# An antibody Fv against an archaeal MoaD/ThiS family protein

The target, a MoaD/ThiS family protein from Archaea: MKYIINGTKNDTKKSIKFNGTAKELLEKLGLNEQIVIIKRNGEIITELDKISDKDTVEIQKVILGG

The starting Fv (each chain numbered sequentially, with H: for heavy, L: for light and no prefix for target residues): VH: EVQLVESGGGVVQPGGSLRLSCVASGFTISDYVINWVRQAPGKGLEWVAFVLLAFDVTYYAESVRGRFTISRDDSKNTVFLQMDSLRPEDTAIYYCAKAGKAEDGEPSLNNLDHWGQGTLVTVSS VL: QSALTQPASVSGSPGQSITISCTGTSSDVRYFDYVSWYRQHPGEAPKAIIFDVSKRPSGISNRFSGSKFGNTASLTISGLQAEDEADYYCAAYGSGFIMLFGGGTKVTVL

Predicted complex (target, then binder):
Amino acid sequence: MKYIINGTKNDTKKSIKFNGTAKELLEKLGLNEQIVIIKRNGEIITELDKISDKDTVEIQKVILGG
Amino acid sequence: EVQLVESGGGVVQPGGSLRLSCVASGFTISDYVINWVRQAPGKGLEWVAFVLLAFDVTYYAESVRGRFTISRDDSKNTVFLQMDSLRPEDTAIYYCAKAGKAEDGEPSLNNLDHWGQGTLVTVSS
Amino acid sequence: QSALTQPASVSGSPGQSITISCTGTSSDVRYFDYVSWYRQHPGEAPKAIIFDVSKRPSGISNRFSGSKFGNTASLTISGLQAEDEADYYCAAYGSGFIMLFGGGTKVTVL
Repeated sequence: MKYIINGTKNDTKKSIKFNGTAKELLEKLGLNEQIVIIKRNGEIITELDKISDKDTVEIQKVILGG
Repeated sequence: EVQLVESGGGVVQPGGSLRLSCVASGFTISDYVINWVRQAPGKGLEWVAFVLLAFDVTYYAESVRGRFTISRDDSKNTVFLQMDSLRPEDTAIYYCAKAGKAEDGEPSLNNLDHWGQGTLVTVSS
Repeated sequence: QSALTQPASVSGSPGQSITISCTGTSSDVRYFDYVSWYRQHPGEAPKAIIFDVSKRPSGISNRFSGSKFGNTASLTISGLQAEDEADYYCAAYGSGFIMLFGGGTKVTVL
């Protein structure tokens, strides 16, 4: 599974073998306490949606409060 | 003084295209999130899209995804909304709005603290 | 059809307090700690009144206050005045970070 995490110093494209929910992916990446927007193959998904090893995932860190 | 001014609205046939401009003054657009929000005549507010300009990341409502595209010209402090394949249900006043900053000065998605006056788009045959 | 439910109208007399509710469904509204409220006078652009549930932008009267309990946010206008007659919209982010607006509430000052 190819992925990128936007909004950090390390905006490099990465790859891991993964199949599971988006929530499980965030926990694996250490992002479970972050507010993020997730795109799977260009479409916004929720934490309950499944991600397969062939997907391309973009994770965008966001801030909601002011 | 913070201001946003929309332009580029007009009357167009279904299937046509328009490009809206949002010219900002009193702040630098790349420091903020800019939103497009529309309001059909006699109806409520509907979010259309935002751009997180620092990372050039755009998000669109399902109703416009694939038809609308945000672009920018930083030298003119301007955000654009390219609207293609227009439908009668896209008829609305289109506002651009600036979101605020978090306490640490980072752009935030919330608090649409400044709005333009809007530009009317009418899609009719 | 809005994921944020507001009453269609609320009325009050000058000097009274009124409250506008904004209720989200639990499946569609996830970030209710960041509810905002916008006022729109006829023919004008919306104006931010409240953000982050209870914060007032600079220049907004302390007659406007906000609160929430669970998935219901409330905007209270105390000391109701004629210029408060307007449409009021709540907004919050739902799943997938789409901004949701309530259907709007028309406030009438009797």

All structures and changes in binding described here were predicted by computation, not observed in experiments.

## The loops around the target's C-terminal tail

The first variant combined H:K101→G, H:A102→E, H:S108→G and H:N110→H in CDR-H3, and was inferior to the starting design by the score. H:A102 and H:S108 had rested against I63, and the serine had hydrogen-bonded to the backbone of I63, L64 and G65. H:K101 had only grazed G66, and H:N110 had grazed L64. The variant could not be placed reliably on the target. Losing the serine hydroxyl or loosening the loop with glycines may have hurt, but no single substitution could be blamed.

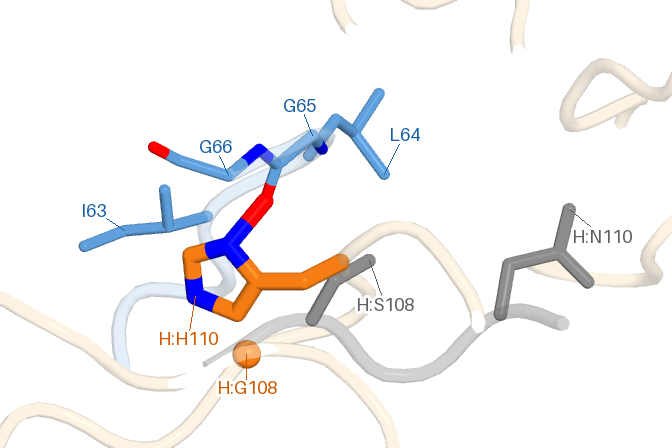
H:S108→G and H:N110→H beside target I63 to G66, with old side chains in gray, new ones in orange and target residues in blue. Only one of the repeated predictions is pictured each time, with dashes for its possible hydrogen bonds; a bond that most other predictions lack is treated as absent in the text.

Pairing L:Y31→F with L:S95→A left the score about level, so the starting design remained the running best. Without its hydroxyl, the ring at L:31 kept its contact with L64 but left I35. The alanine lost the serine's faint touch on T46. Neither hydroxyl appeared to matter much.

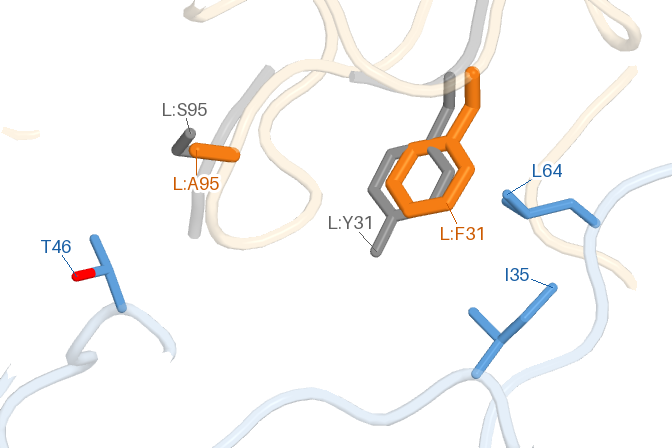
L:Y31→F and L:S95→A with target I35, T46 and L64.

L:Y34→K with L:F51→M proved inferior by the score. The tyrosine had lain against L64 and G65, and the framework phenylalanine against G66. No dependable complex emerged for the variant. Flexible chains, one of them charged, may have supported the tail less well than the rings had.

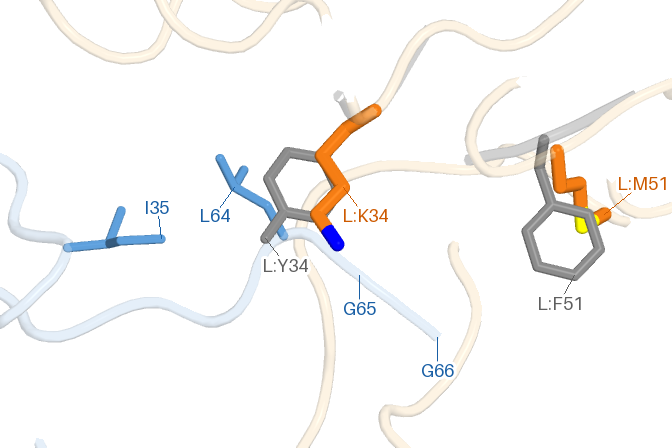
L:Y34→K and L:F51→M laid onto the earlier design's pose, near target I35 and L64 to G66.

On its own, L:Y93→I in CDR-L3 was far superior by the score and became the running best. Both side chains contacted L64, but the binder shifted on the target. H:F55 left G7 for N6 and I37 and gained a backbone hydrogen bond to K39. Meanwhile H:Y59 lost contact with K39, and H:S108 lost its bond to the L64 backbone. The smaller, branched isoleucine probably fitted against L64 in a way that let CDR-H2 settle onto the target's strands.

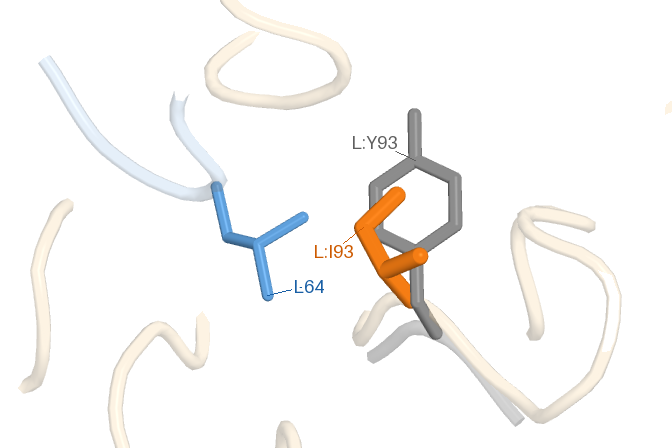
L:Y93→I beside target L64, with the old binder laid onto the new pose.

Adding H:L109→V and L:F51→Y to this design gave a far inferior score. H:L109 had touched both V62 and L64 while its backbone hydrogen-bonded to that of I63, and L:F51 had met G66. The variant's position on the target was uncertain. Valine may have been too short to span the two hydrophobic side chains, although the new tyrosine hydroxyl could also have interfered.

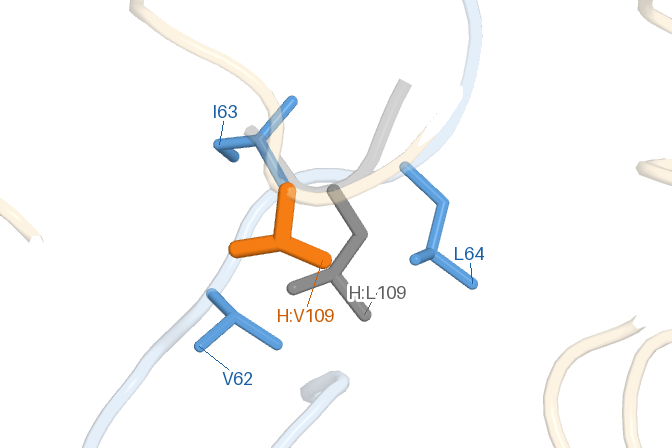
H:L109→V with target V62, I63 and L64.

## CDR-H2, CDR-L3 and the target's strands

A variant carrying H:L52→H, H:N111→R, L:Y31→F and L:F97→L was far inferior by the score. In the running best, H:L52 lay against Q60, H:N111 hydrogen-bonded to the G66 backbone, L:Y31 touched L64, and L:F97 covered I35, V36 and I37. No trustworthy arrangement was predicted afterwards. Since L:Y31→F had been tolerated earlier, suspicion fell on the others, which introduced a polar ring, added a bulky charge and reduced the cover over a hydrophobic patch.

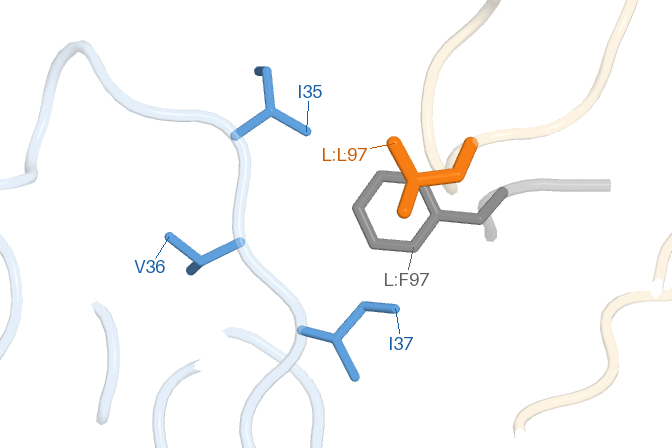
L:F97→L with target I35, V36 and I37.

H:F55→M alone made little difference to the score and was not kept. Like the phenylalanine, methionine contacted I37, K39, E58, I59 and Q60, though it exchanged N6 for I38. The backbone hydrogen bond to K39 survived. A flexible nonpolar chain could apparently do the ring's job here.

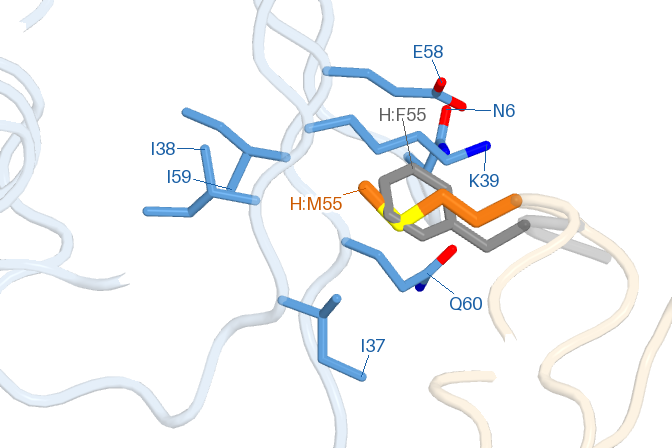
H:F55→M among target N6, I37 to K39 and E58 to Q60.

With H:Y59→R, the score was far inferior to that of the running best. The tyrosine had leaned on I37 and I44, whereas the arginine variant found no well-defined placement. A charged group was probably a poor substitute for an aromatic face on these isoleucines, and nearby K39 may have repelled it.

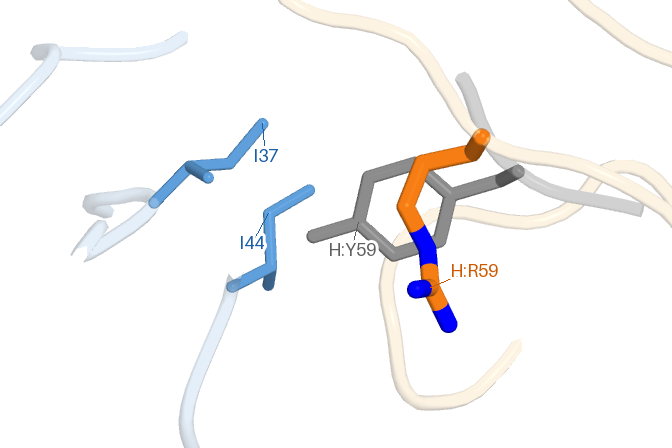
H:Y59→R beside target I37 and I44.

H:F55→M then returned alongside H:V57→A, and the pair was superior by the score, becoming the running best. Valine had touched I37, K39 and I44, while alanine reached only I44. The methionine retained I37, K39, E58 and Q60 but not N6 or I59. Elsewhere, H:D56 gained a backbone hydrogen bond to K39 and H:P107 came against Q60. Because methionine alone had changed little, the gain pointed to alanine, at least in this pairing. Its small size may have let the loop backbone approach K39.

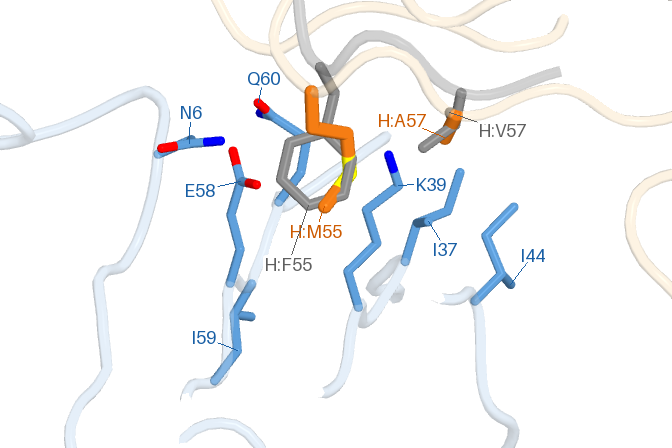
H:F55→M and H:V57→A with target N6, I37, K39, I44 and E58 to Q60.

Next came H:A57→P with L:F97→D, a combination far inferior by the score. The alanine had sat against I44 and the phenylalanine across I35 to I37, but the new complex was too uncertain to interpret. Aspartate would have put a charge on a hydrophobic patch, and proline could have distorted the backbone that bonded to K39. Either might have been enough.

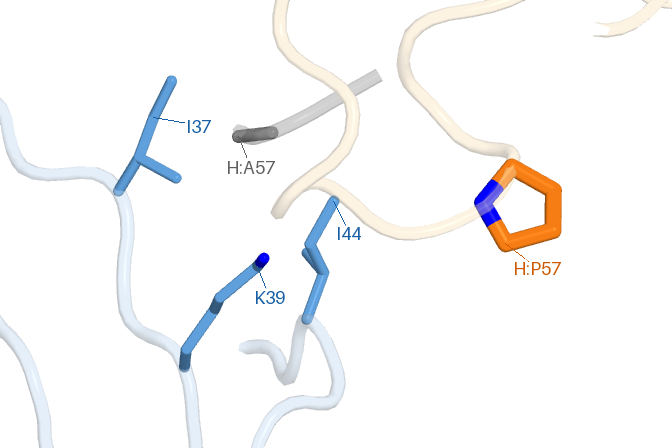
H:A57→P laid onto the earlier design's pose, near target I37, K39 and I44.

## Across the strands and the tail

By the score, H:L52→M with L:Y34→H was far inferior. Where leucine had touched just Q60, methionine also reached I37 and V62. Histidine kept the tyrosine's contact with L64 but not G65, and both H:N111 and L:D52 lost their hydrogen bonds to the G66 backbone. Wider contact at H:52 thus did not ensure a better design, and the contacts did not settle which substitution was responsible.

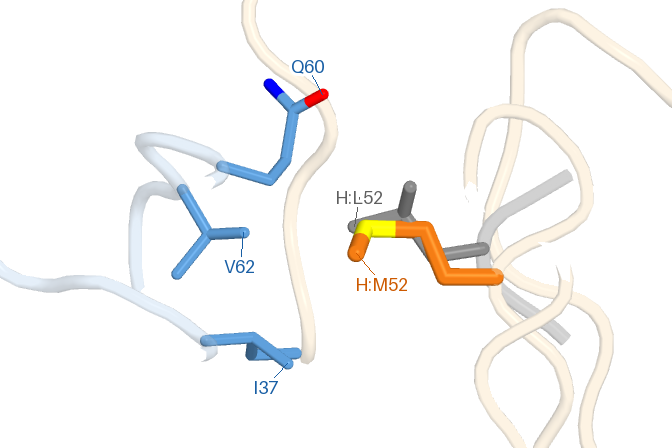
H:L52→M with target I37, Q60 and V62.

The substitutions H:P107→L and L:I93→L together produced a far inferior score. Leucine at H:107 preserved the backbone hydrogen bond with I63 but lost the proline's contact with Q60, while L:93 still met L64. H:E106 no longer lay against K61, and H:S108 lost both its packing and its hydrogen bond with I63. Proline's rigidity may have held these neighbours in place, though the altered branching at L:93 could also have contributed.

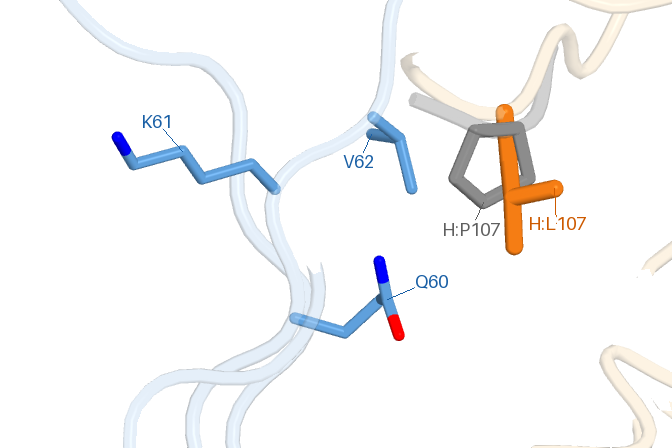
H:P107→L beside target Q60, K61 and V62.

H:A54→L with H:S108→N scored about the same as the running best and was set aside. Alanine had only skimmed N6, E58 and Q60, whereas leucine made full contact with N6. Asparagine stayed against I63 without the serine's hydrogen bonds to I63 and G65. H:N110 and H:N111 also lost their bonds to the tail backbone, and H:P107 moved from Q60 to V62. New packing, including H:F50 on I37 and L:Y34 on G66, may have offset the losses.

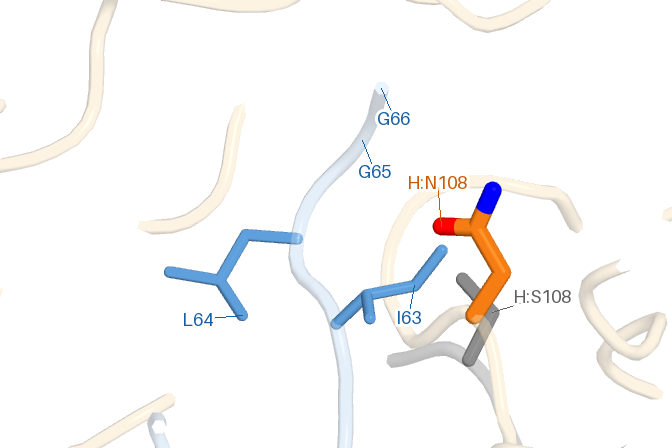
H:S108→N with target I63 to G66.

Combining H:M55→P, H:G100→M, H:N111→L and L:F51→L made the design far inferior by the score. H:M55 had spanned I37, K39, E58 and Q60, with a backbone hydrogen bond to K39. The other three had bordered G66, the glycine only marginally and H:N111 with a hydrogen bond. The prediction did not settle on a clear binding mode. Proline, which lacks a backbone NH, may have disrupted the pairing with K39, or the other substitutions may have spoiled the space around G66.

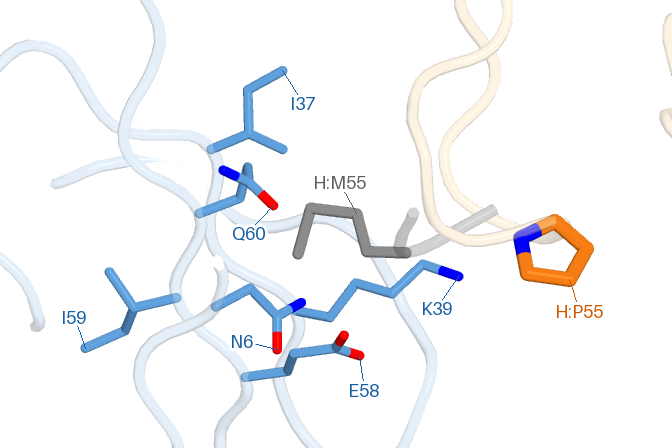
H:M55→P laid onto the earlier design's pose, among target N6, I37, K39 and E58 to Q60.

The variant with H:T58→V, H:S108→H, L:Y34→N and L:D52→G was superior by the score and became the running best. Histidine lay along I63, L64 and G65, extending the serine's packing and keeping a hydrogen bond to the G65 backbone. H:V58, like the threonine, only brushed I44. L:N34 held L64 but not G65, and L:G52 gave up the aspartate's close contact with G65 and its bond to G66.

Elsewhere, H:F50 gained I37, L:F97 gained L64, and L:K55 replaced L:F51 against G66, while H:N110 and H:N111 lost their bonds to the tail. Broader packing plausibly outweighed the lost hydrogen bonds, but no substitution could be credited individually.

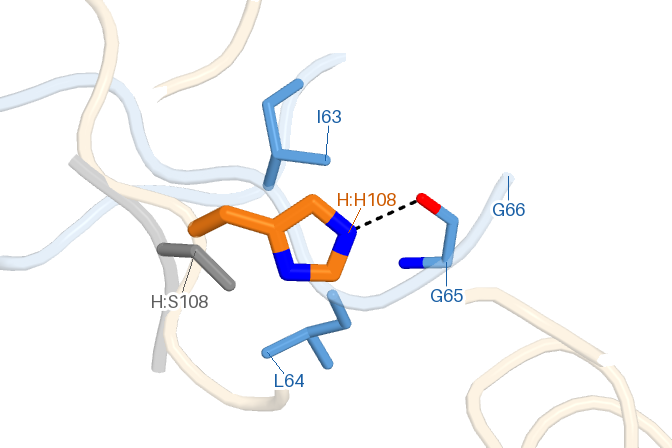
H:S108→H with target I63 to G66.

## The interface as a whole

That variant was the best overall, far superior to the start by the score and with a confidently predicted interface. It carried H:F55→M, H:V57→A, H:T58→V, H:S108→H, L:Y34→N, L:D52→G and L:Y93→I.

Its sequence: VH: EVQLVESGGGVVQPGGSLRLSCVASGFTISDYVINWVRQAPGKGLEWVAFVLLAMDAVYYAESVRGRFTISRDDSKNTVFLQMDSLRPEDTAIYYCAKAGKAEDGEPHLNNLDHWGQGTLVTVSS VL: QSALTQPASVSGSPGQSITISCTGTSSDVRYFDNVSWYRQHPGEAPKAIIFGVSKRPSGISNRFSGSKFGNTASLTISGLQAEDEADYYCAAIGSGFIMLFGGGTKVTVL

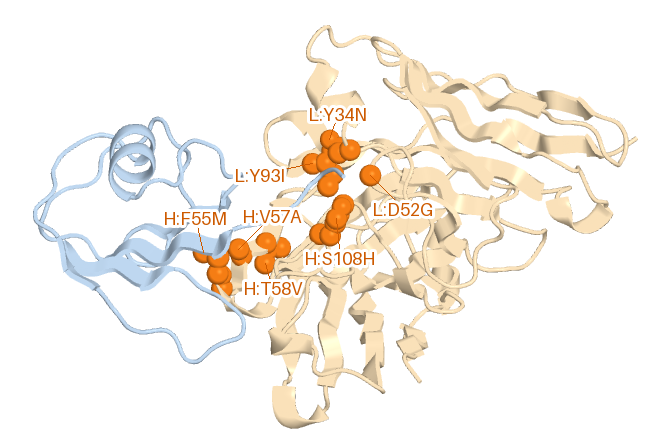
The final complex, with the target in pale blue, the binder in pale orange and side chains that differ from the start as orange spheres.

On the target's strands, the predictions favored nonpolar cover around I37 and the neighbouring I35 and I44. This meant aromatic rings at H:59 and L:97, methionine or phenylalanine at H:55 and, alongside the methionine, a small alanine at H:57, with the CDR-H2 backbone bonding to K39. Along the tail, they favored isoleucine at L:93 against L64, the clearest single gain. The best design also used H:P107 and H:L109 to pair with the I63 backbone and H:H108 to lie along the tail, though the evidence for these came from combined substitutions. Hydrogen bonds to G66 appeared dispensable.

The predictions argued most directly against arginine at H:59. Less certainly, they disfavored a smaller or charged residue at L:97, proline at H:55 or H:57, shortening H:L109, and replacing H:L52, H:P107 or L:F51.